Biochemist: The target is a bacterial PIN domain-containing protein, with this sequence: MTRYVVDAGVVLRLAAEGVVVGGDDELLAPTLVRSQTLSLLHEAVQRGDLTAGEGRERLTAVNAVLQRTRLLGDAVLRRTAWDLATRLGWASTYDAEYLALTRLQGDAFVTLDPELARRAADEVTTAPYEALG

The starting minibinder is: GRLLPGETEEEHKRRLDQNHLERSKRYLNAWFELMEDAIEAKRAGKGPLTEQELREAGEDVEYSLREMKRIHPEEGEEYRRRVEETERRYQ

In silico complex, binder last:
């Protein structure tokens, strides 16, 4: 049983590809991921990458992935993310929430953003997207 | 869920359990720090944690204590006593 922390990009890709995470493995994410996936989908529709209908269908798939994901959004996570972002000199706490969750309850962090993956590897264990399928 | 090269299933389980124990301790230690600040804020007449914030954290506190008890019972019982004392001090 491996607990993977996944960011919004990974959730979107799992939804798009219909990937069901295997076996005893679990997905984790901060509750922030709900707002981030919603915004990214809406932006994709506004750019014309998806029709409005395709966007609604994808949102349904994203919600299904999130229903199988354990979400954390308590004061412990927020405090840990604040302290981590401060130590690393990051202006925003959003990426720090994912790293904080990995430290607090996860085994590995998965992201499709190679810059974030590189920066995260100094702080937490990371895994490639292919580990999820 | 994946074995490392050369790892037996028993070694894999021990490694995952050790990781879970360490993560549970990190969460609880972070919770203790949060609660110490909350206790001091309450004594100073500042806003304490909301009922929802306490309830939300309480679920993950209990989850962490159960994992610790499963993996290392004596340490898990020690952490439970510390959690209970901290909750009393906040009241």
């Amino acid at each position: 049983m491996t607990r993977y922390v996944v960011d919004a990009g990974v959730v979107l890709r799992l939804a798009a590809e219909g990937v069901v995470v295997g076996g005893d493995d679990e997905l984790l994410a901060p509750t922030l991921v709900r707002s981030q996936t919603l915004s990214l989908l809406h932006e994709a529709v506004q750019r014309g990458d998806l029709t409005a209908g395709e966007g609604r269908e994808r949102l349904t798939a994203v919600n299904a992935v999130l229903q199988r994901t354990r979400l954390l959004g308590d004061a412990v996570l927020r405090r840990t993310a604040w302290d981590l972002a401060t130590r690393l000199g990051w202006a925003s706490t959003y990426d720090a929430e994912y790293l904080a969750l990995t430290r607090l309850q996860g085994d590995a962090f998965v992201t499709l953003d190679p810059e974030l993956a590189r920066r995260a590897a100094d702080e937490v264990t990371t895994a490639p997207y292919e580990a999820l399928g | 869920g994946r074995l490392l090269p050369g790892e037996t299933e028993e070694e894999h389980k021990r490694r995952l359990d050790q990781n879970h124990l360490e993560r549970s301790k990190r969460y609880l230690n972070a919770w203790f720090e949060l609660m110490e600040d909350a206790i001091e804020a309450k004594r100073a007449g500042k806003g304490p944690l909301t009922e929802q914030e306490l309830r939300e954290a309480g679920e993950d506190v209990e989850y962490s204590l159960r994992e610790m008890k499963r993996i290392h019972p004596e340490e898990g019982e020690e952490y439970r006593r510390r959690v209970e004392e901290t909750e009393r001090r906040y009241q």

Structural biologist: All the structures and binding effects here are predictions from evaluating modelled interfaces, not measurements.

Biochemist: The first step puts aspartate in place of Glu53 and glutamate in place of Tyr63, both in the binder's second helix. What happens?

Structural biologist: The pair outperforms the start in silico and becomes the running best. Asp53 keeps the salt bridge to target Arg78 and adds packing against Ala75. Where Tyr63 packed against and hydrogen-bonded to target Arg3, Glu63 forms salt bridges with Arg3 and Arg70. Acids suit these basic patches, but neither mutation can take the credit alone.

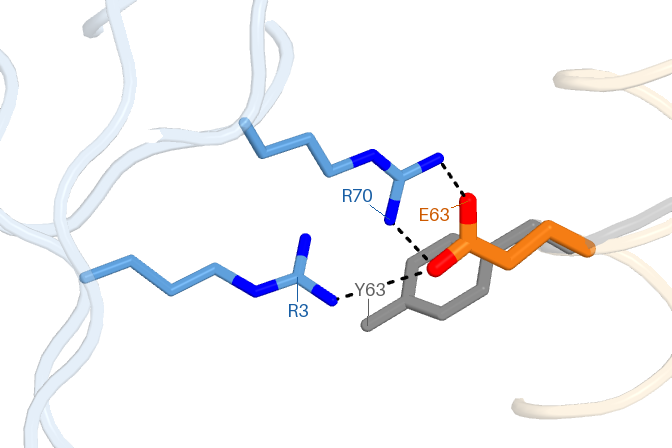
Glutamate in place of Tyr63 near target Arg3 and Arg70, with the old side chain gray, the new one orange and target residues blue. Throughout, dashed lines are the polar contacts of just the one model drawn; a bond that most other predictions lack is treated as absent in the text.

Biochemist: And leucine in place of Gly47, in a binder loop?

Structural biologist: The predicted effect is positive, so Leu47 joins the running best. Neither residue touches the target consistently, and the contacts don't explain the gain.

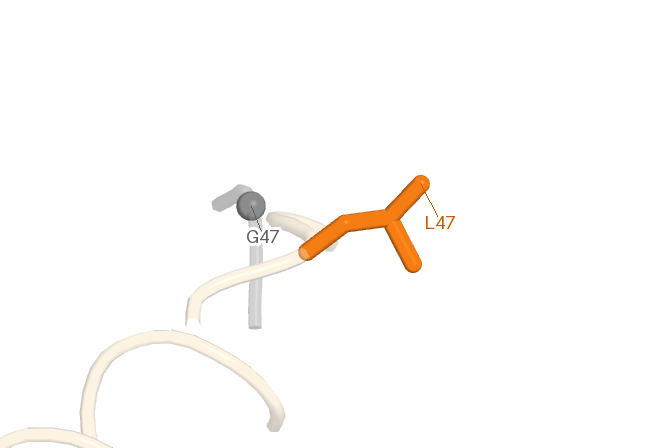
Leucine in place of Gly47, with no target residue near enough to draw.

Biochemist: What about isoleucine in place of Leu34, in the first helix?

Structural biologist: It comes out far behind in the prediction, and Leu34 stays. Leucine rests against target Ala75, Val76 and Arg79. Isoleucine loses Ala75, and binder Glu33 loses a salt bridge to Arg79. Isoleucine branches closer to the backbone, so shape probably matters here as well as hydrophobicity.

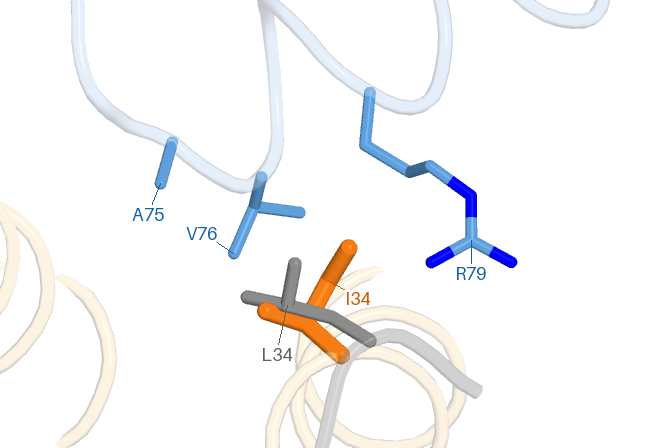
Isoleucine in place of Leu34, beside target Ala75, Val76 and Arg79.

Biochemist: Suppose we have tryptophan in place of Ala30 and tyrosine in place of Asp53.

Structural biologist: That is predicted to weaken binding greatly and is dropped. The complex has no reliable modelled arrangement, so the new contacts are unknown. Ala30 lies just within reach of target Val76, Thr80 and Leu104, where tryptophan may not fit, and tyrosine lacks the charge that pairs Asp53 with target Arg78. Either could be responsible.

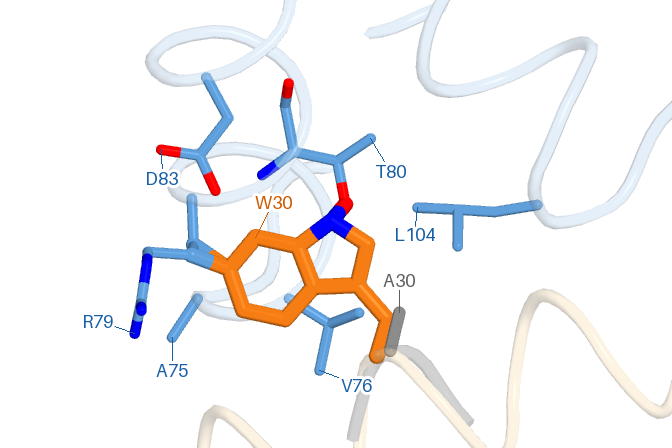
Tryptophan in place of Ala30, near target Val76, Thr80 and Leu104.

Biochemist: How does serine in place of Asn19 fare, in the first helix?

Structural biologist: The predicted effect is neutral, and Asn19 is retained. Serine hydrogen-bonds to target Asp107, whereas asparagine has no lasting contact. A new hydrogen bond need not pay, perhaps because it replaces bonds to water.

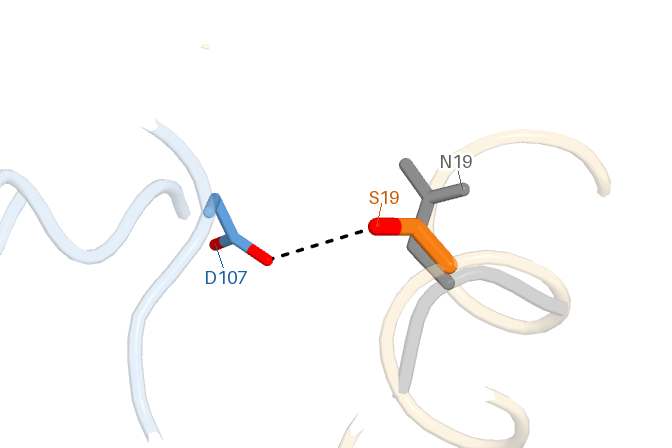
Serine in place of Asn19, with target Asp107.

Biochemist: In the same helix, what about threonine in place of Arg26 with isoleucine in place of Trp31?

Structural biologist: They underperform badly in silico, and neither is kept. Arg26 packs against target Arg103 and hydrogen-bonds to its backbone, while the shorter threonine only grazes it. Isoleucine still meets target Val76, as tryptophan does. Lost reach, lost bulk or the poorer helix-forming tendency of both replacements could contribute.

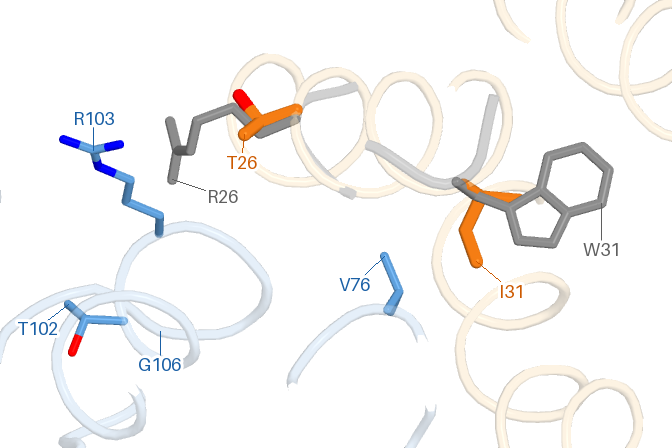
Threonine in place of Arg26 and isoleucine in place of Trp31, with target Val76 and Arg103.

Biochemist: Take isoleucine in place of loop residue Leu49, with tyrosine in place of Asp53.

Structural biologist: The predicted effect is strongly negative, so the running best stands. Position 49 loses a faint contact with target Ala75. Tyr53 merely brushes Ala75 and has no salt bridge to Arg78. Both poor variants with Tyr53 point toward a need for the acid, though neither isolates it.

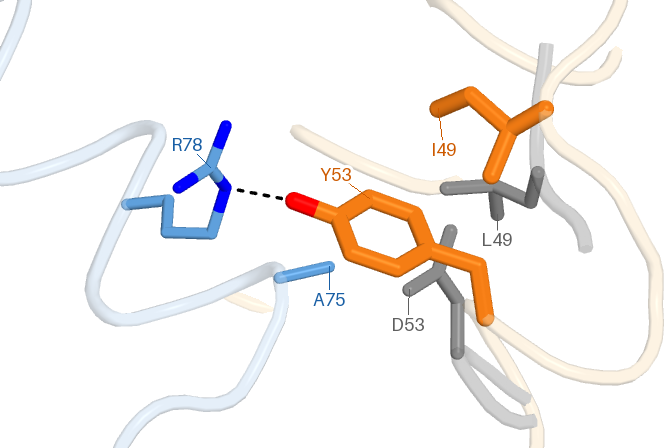
Tyrosine in place of Asp53 and isoleucine in place of Leu49, near target Ala75 and Arg78.

Biochemist: What does serine in place of Arg23 do, in the first helix?

Structural biologist: It is predicted to strengthen binding and is carried forward. Arginine packs along target Leu104 to Gly106 and forms a salt bridge with Asp107, but it also sits near the like-charged target Arg3. Serine makes only glancing contact, while binder His20 now packs against Arg3 and hydrogen-bonds to Asp107. Relief of repulsion and crowding may outweigh the losses, which include the salt bridges from binder Glu33 to Arg79 and Glu63 to Arg3.

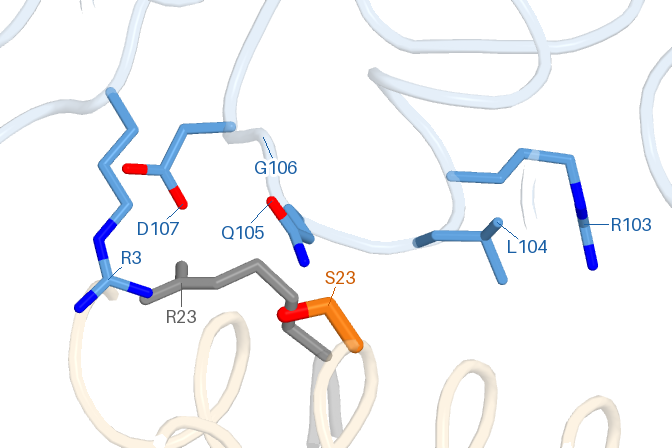
Serine in place of Arg23, among target Arg3, Gln105 and Asp107.

Biochemist: And valine in place of Leu16 with arginine in place of Glu33, also in that helix?

Structural biologist: The pair comes out behind in the prediction and is set aside. Valine still packs against target Met1, and position 33 hardly reaches target Arg79 with either charge. A smaller hydrophobic group or a positive charge near Arg79 might hurt, but the contacts don't settle it.

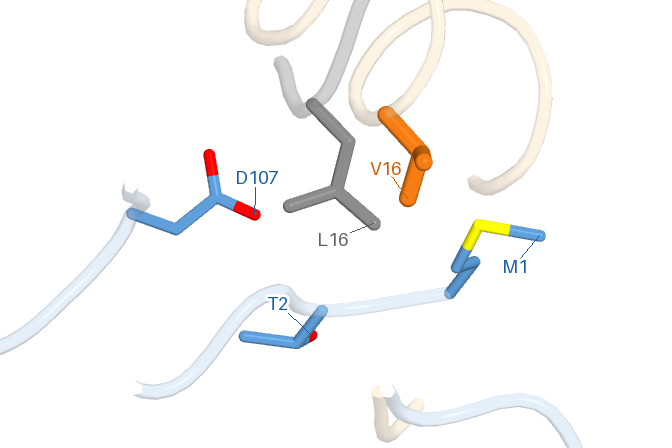
Valine in place of Leu16, near target Met1 and Thr2.

Biochemist: How about glutamate in place of Ser23 and lysine in place of Asp53?

Structural biologist: They are predicted to diminish binding sharply, so both are rejected. No dependable binding geometry emerges. Lysine would bring a positive charge toward target Arg78, and glutamate adds bulk and negative charge near target Asp107. These are plausible causes, but they can't be separated.

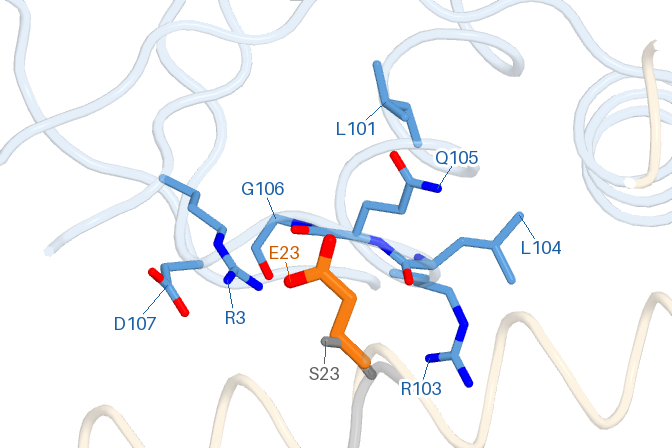
Glutamate in place of Ser23, laid onto the earlier design's pose, near target Arg3, Gln105 and Asp107.

Biochemist: What about arginine in place of His12, early in the first helix?

Structural biologist: It comes out level in the prediction, and His12 remains. Histidine skims target Thr2, and arginine skims Met1, Thr2 and Asp24 without forming a salt bridge. This position seems peripheral.

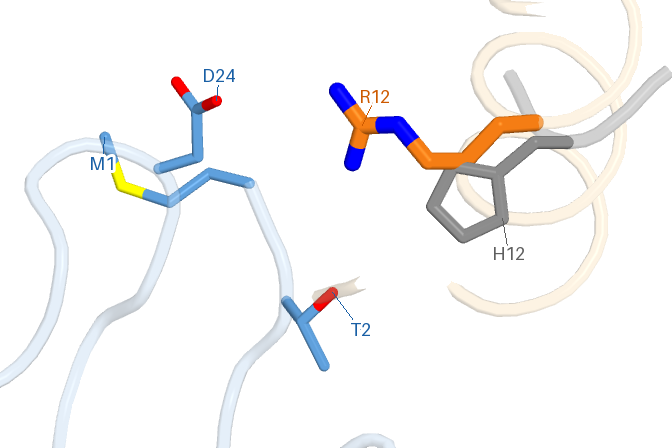
Arginine in place of His12, with target Met1, Thr2 and Asp24.

Biochemist: And proline in place of Ser23?

Structural biologist: Proline underperforms in silico, so serine stays. It packs against target Gln105, but the hydrogen bonds from binder His20 to target Asp107 and from binder Gly1 to target Thr2 disappear. Proline lacks the backbone hydrogen a helix needs and may distort this segment.

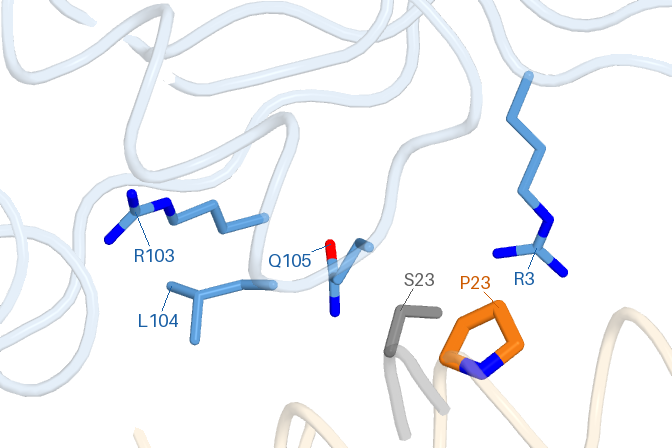
Proline in place of Ser23, near target Arg3, Leu104 and Gln105.

Biochemist: What happens with tryptophan in place of Ser23?

Structural biologist: The predicted effect is negative, and it isn't adopted. Tryptophan packs against target Arg3 and Gln105, while binder His20 loses Arg3 and Asp107 and bonds to the backbone of target Met1 instead. Arginine, proline and tryptophan all pack more than serine yet fare worse, suggesting that position 23 does best by leaving His20 undisturbed.

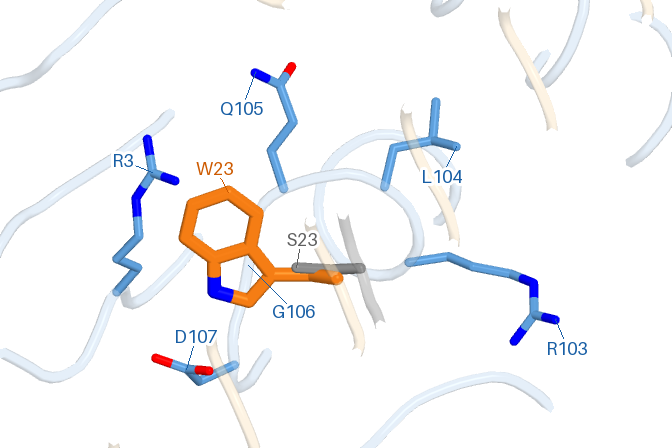
Tryptophan in place of Ser23, among target Arg3, Gln105 and Asp107.

Biochemist: How does histidine in place of Asn19 compare?

Structural biologist: It is predicted to weaken binding, so Asn19 stays. Both residues only graze target Asp107. Elsewhere, binder Tyr27 stops packing against target Asp74 and binder Glu33 regains its salt bridge to Arg79, which gives no clear explanation.

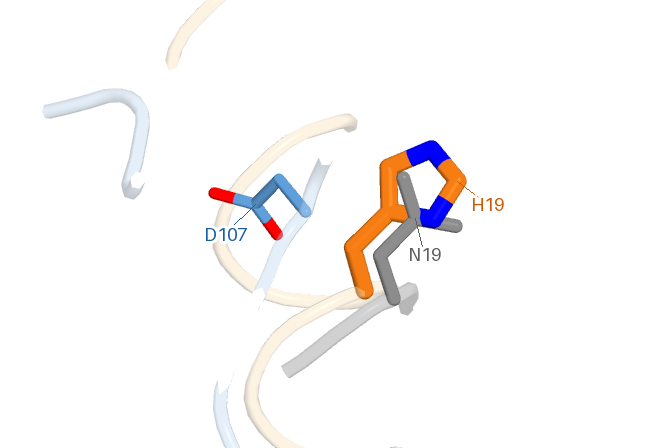
Histidine in place of Asn19, with target Asp107.

Biochemist: Consider methionine in place of Arg26 and aspartate in place of Glu33.

Structural biologist: They match the running best in silico without replacing it. Methionine keeps the packing against target Arg103, shedding both the backbone hydrogen bond and the like-charge proximity, which may offset each other. Either acid at 33 scarcely touches target Arg79. Taken with the threonine variant, this hints that length matters more than charge at 26, though both came with other mutations.

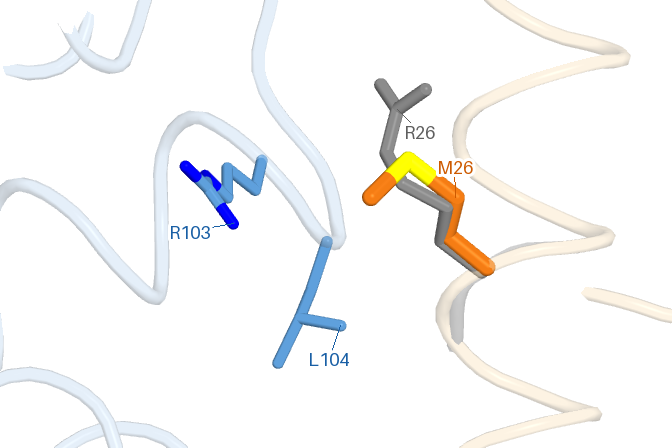
Methionine in place of Arg26, beside target Arg103 and Leu104.

Biochemist: What of tyrosine in place of Leu34, with arginine in place of Ala57 in the second helix?

Structural biologist: That step falls far behind in the prediction and is discarded. Tyrosine preserves the packing against target Ala75 and Arg79, while Arg57 loses alanine's light contact with Asp74 and Val76. Meanwhile binder Asp53 loses both Ala75 and its salt bridge to Arg78. Either larger side chain might be pushing it away.

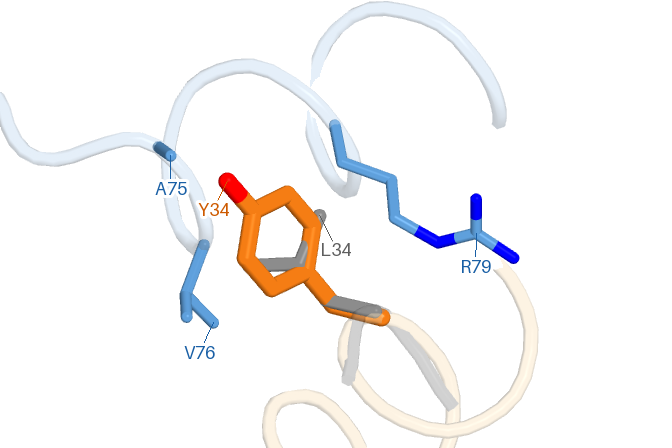
Tyrosine in place of Leu34, with target Ala75, Val76 and Arg79.

Biochemist: And asparagine in place of Asp60, in the second helix?

Structural biologist: It is predicted to boost binding and enters the running best. Asp60 sits near target Asp74, setting acid against acid. Asparagine is similar in size but neutral, and it hydrogen-bonds to target Asp74 and Gln105. A likely repulsion becomes a favorable contact.

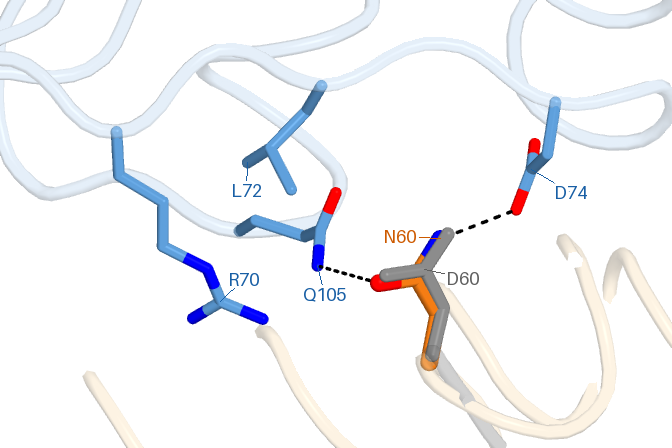
Asparagine in place of Asp60, near target Asp74 and Gln105.

Biochemist: What about tyrosine in place of Glu63, restoring the starting residue?

Structural biologist: Predicted binding is essentially unchanged, and Glu63 is kept. The salt bridge to target Arg70 gives way to packing against Arg70 and Gln105, so either chemistry seems to serve. This hints that Asp53 mattered more in the first step, although the binder has changed since then.

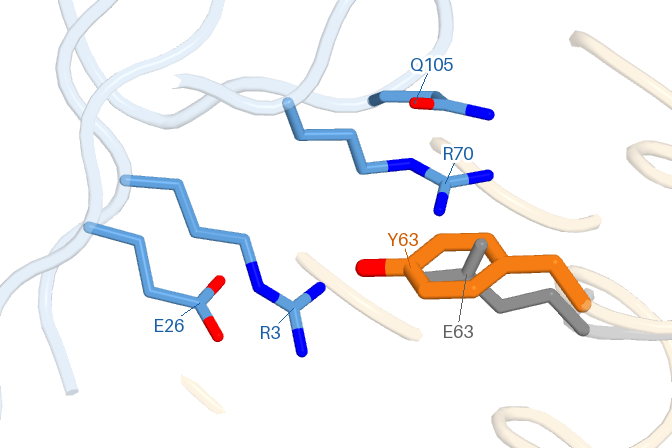
Tyrosine in place of Glu63, near target Arg3, Arg70 and Gln105.

Biochemist: And histidine in place of Asn60 with valine in place of Glu67, in the same helix?

Structural biologist: They tie with the running best in the prediction and aren't taken up. Histidine still hydrogen-bonds to target Asp74 and packs against it, but loses Gln105. Valine gives up the salt bridge to target Arg3, which gains hydrogen bonds from binder His20 and Ser23, possibly compensating.

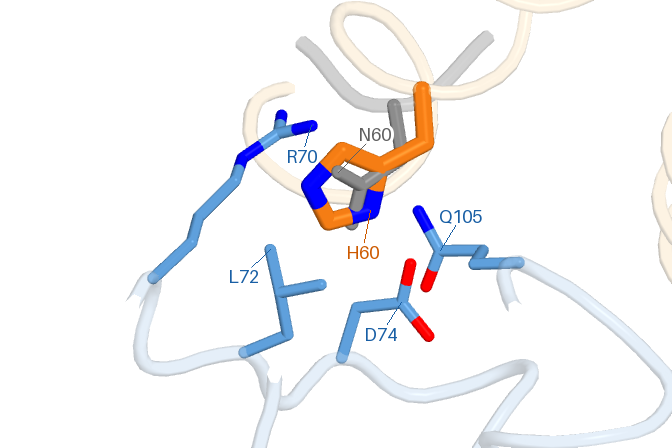
Histidine in place of Asn60, near target Asp74 and Gln105.

Biochemist: Which design is best overall?

Structural biologist: The one carrying Ser23, Leu47, Asp53, Asn60 and Glu63. It far outperforms the start in silico, and its interface is predicted with confidence. Its sequence is: GRLLPGETEEEHKRRLDQNHLESSKRYLNAWFELMEDAIEAKRAGKLPLTEQDLREAGENVEESLREMKRIHPEEGEEYRRRVEETERRYQ

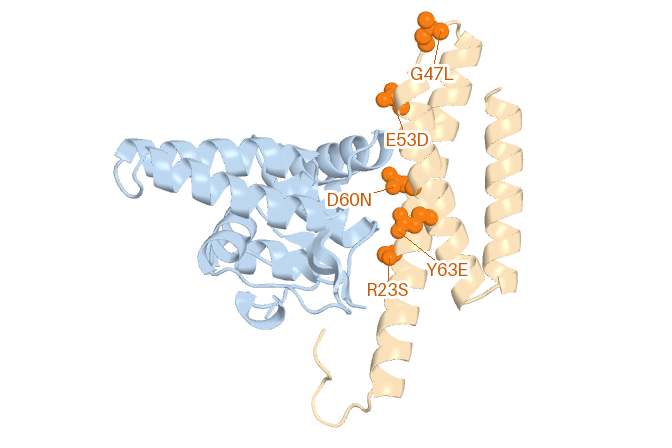
The final complex, with the target pale blue, the binder pale orange and side chains that differ from the start as orange spheres.

Biochemist: So what does this target want from a binder?

Structural biologist: The predictions favor a hydrophobic patch flanked by matched charges. Binder Tyr27, Trp31 and Leu34 cover target Val76 and its neighbors, with leucine preferred over isoleucine at 34. Binder Asp37 and Asp53 pair with target Arg79 and Arg78, while position 60 suits an uncharged hydrogen-bond donor facing target Asp74.

Toward the target's N-terminus, binder Gly1 makes backbone hydrogen bonds and Leu16 packs against target Met1. A small serine at 23 appears to let binder His20 reach target Arg3 and Asp107, and a long side chain at 26 meets target Arg103. Binder Glu63 and Glu67 pair with target Arg70 and Arg3 but seem replaceable. Leucine is favored over glycine at 47, for reasons the interface doesn't show.

The predictions argue against an acid at 60 and against bulk or proline at 23. Less certainly, because those mutations came in pairs, they also argue against losing the acid at 53 or crowding positions 30, 34 and 57.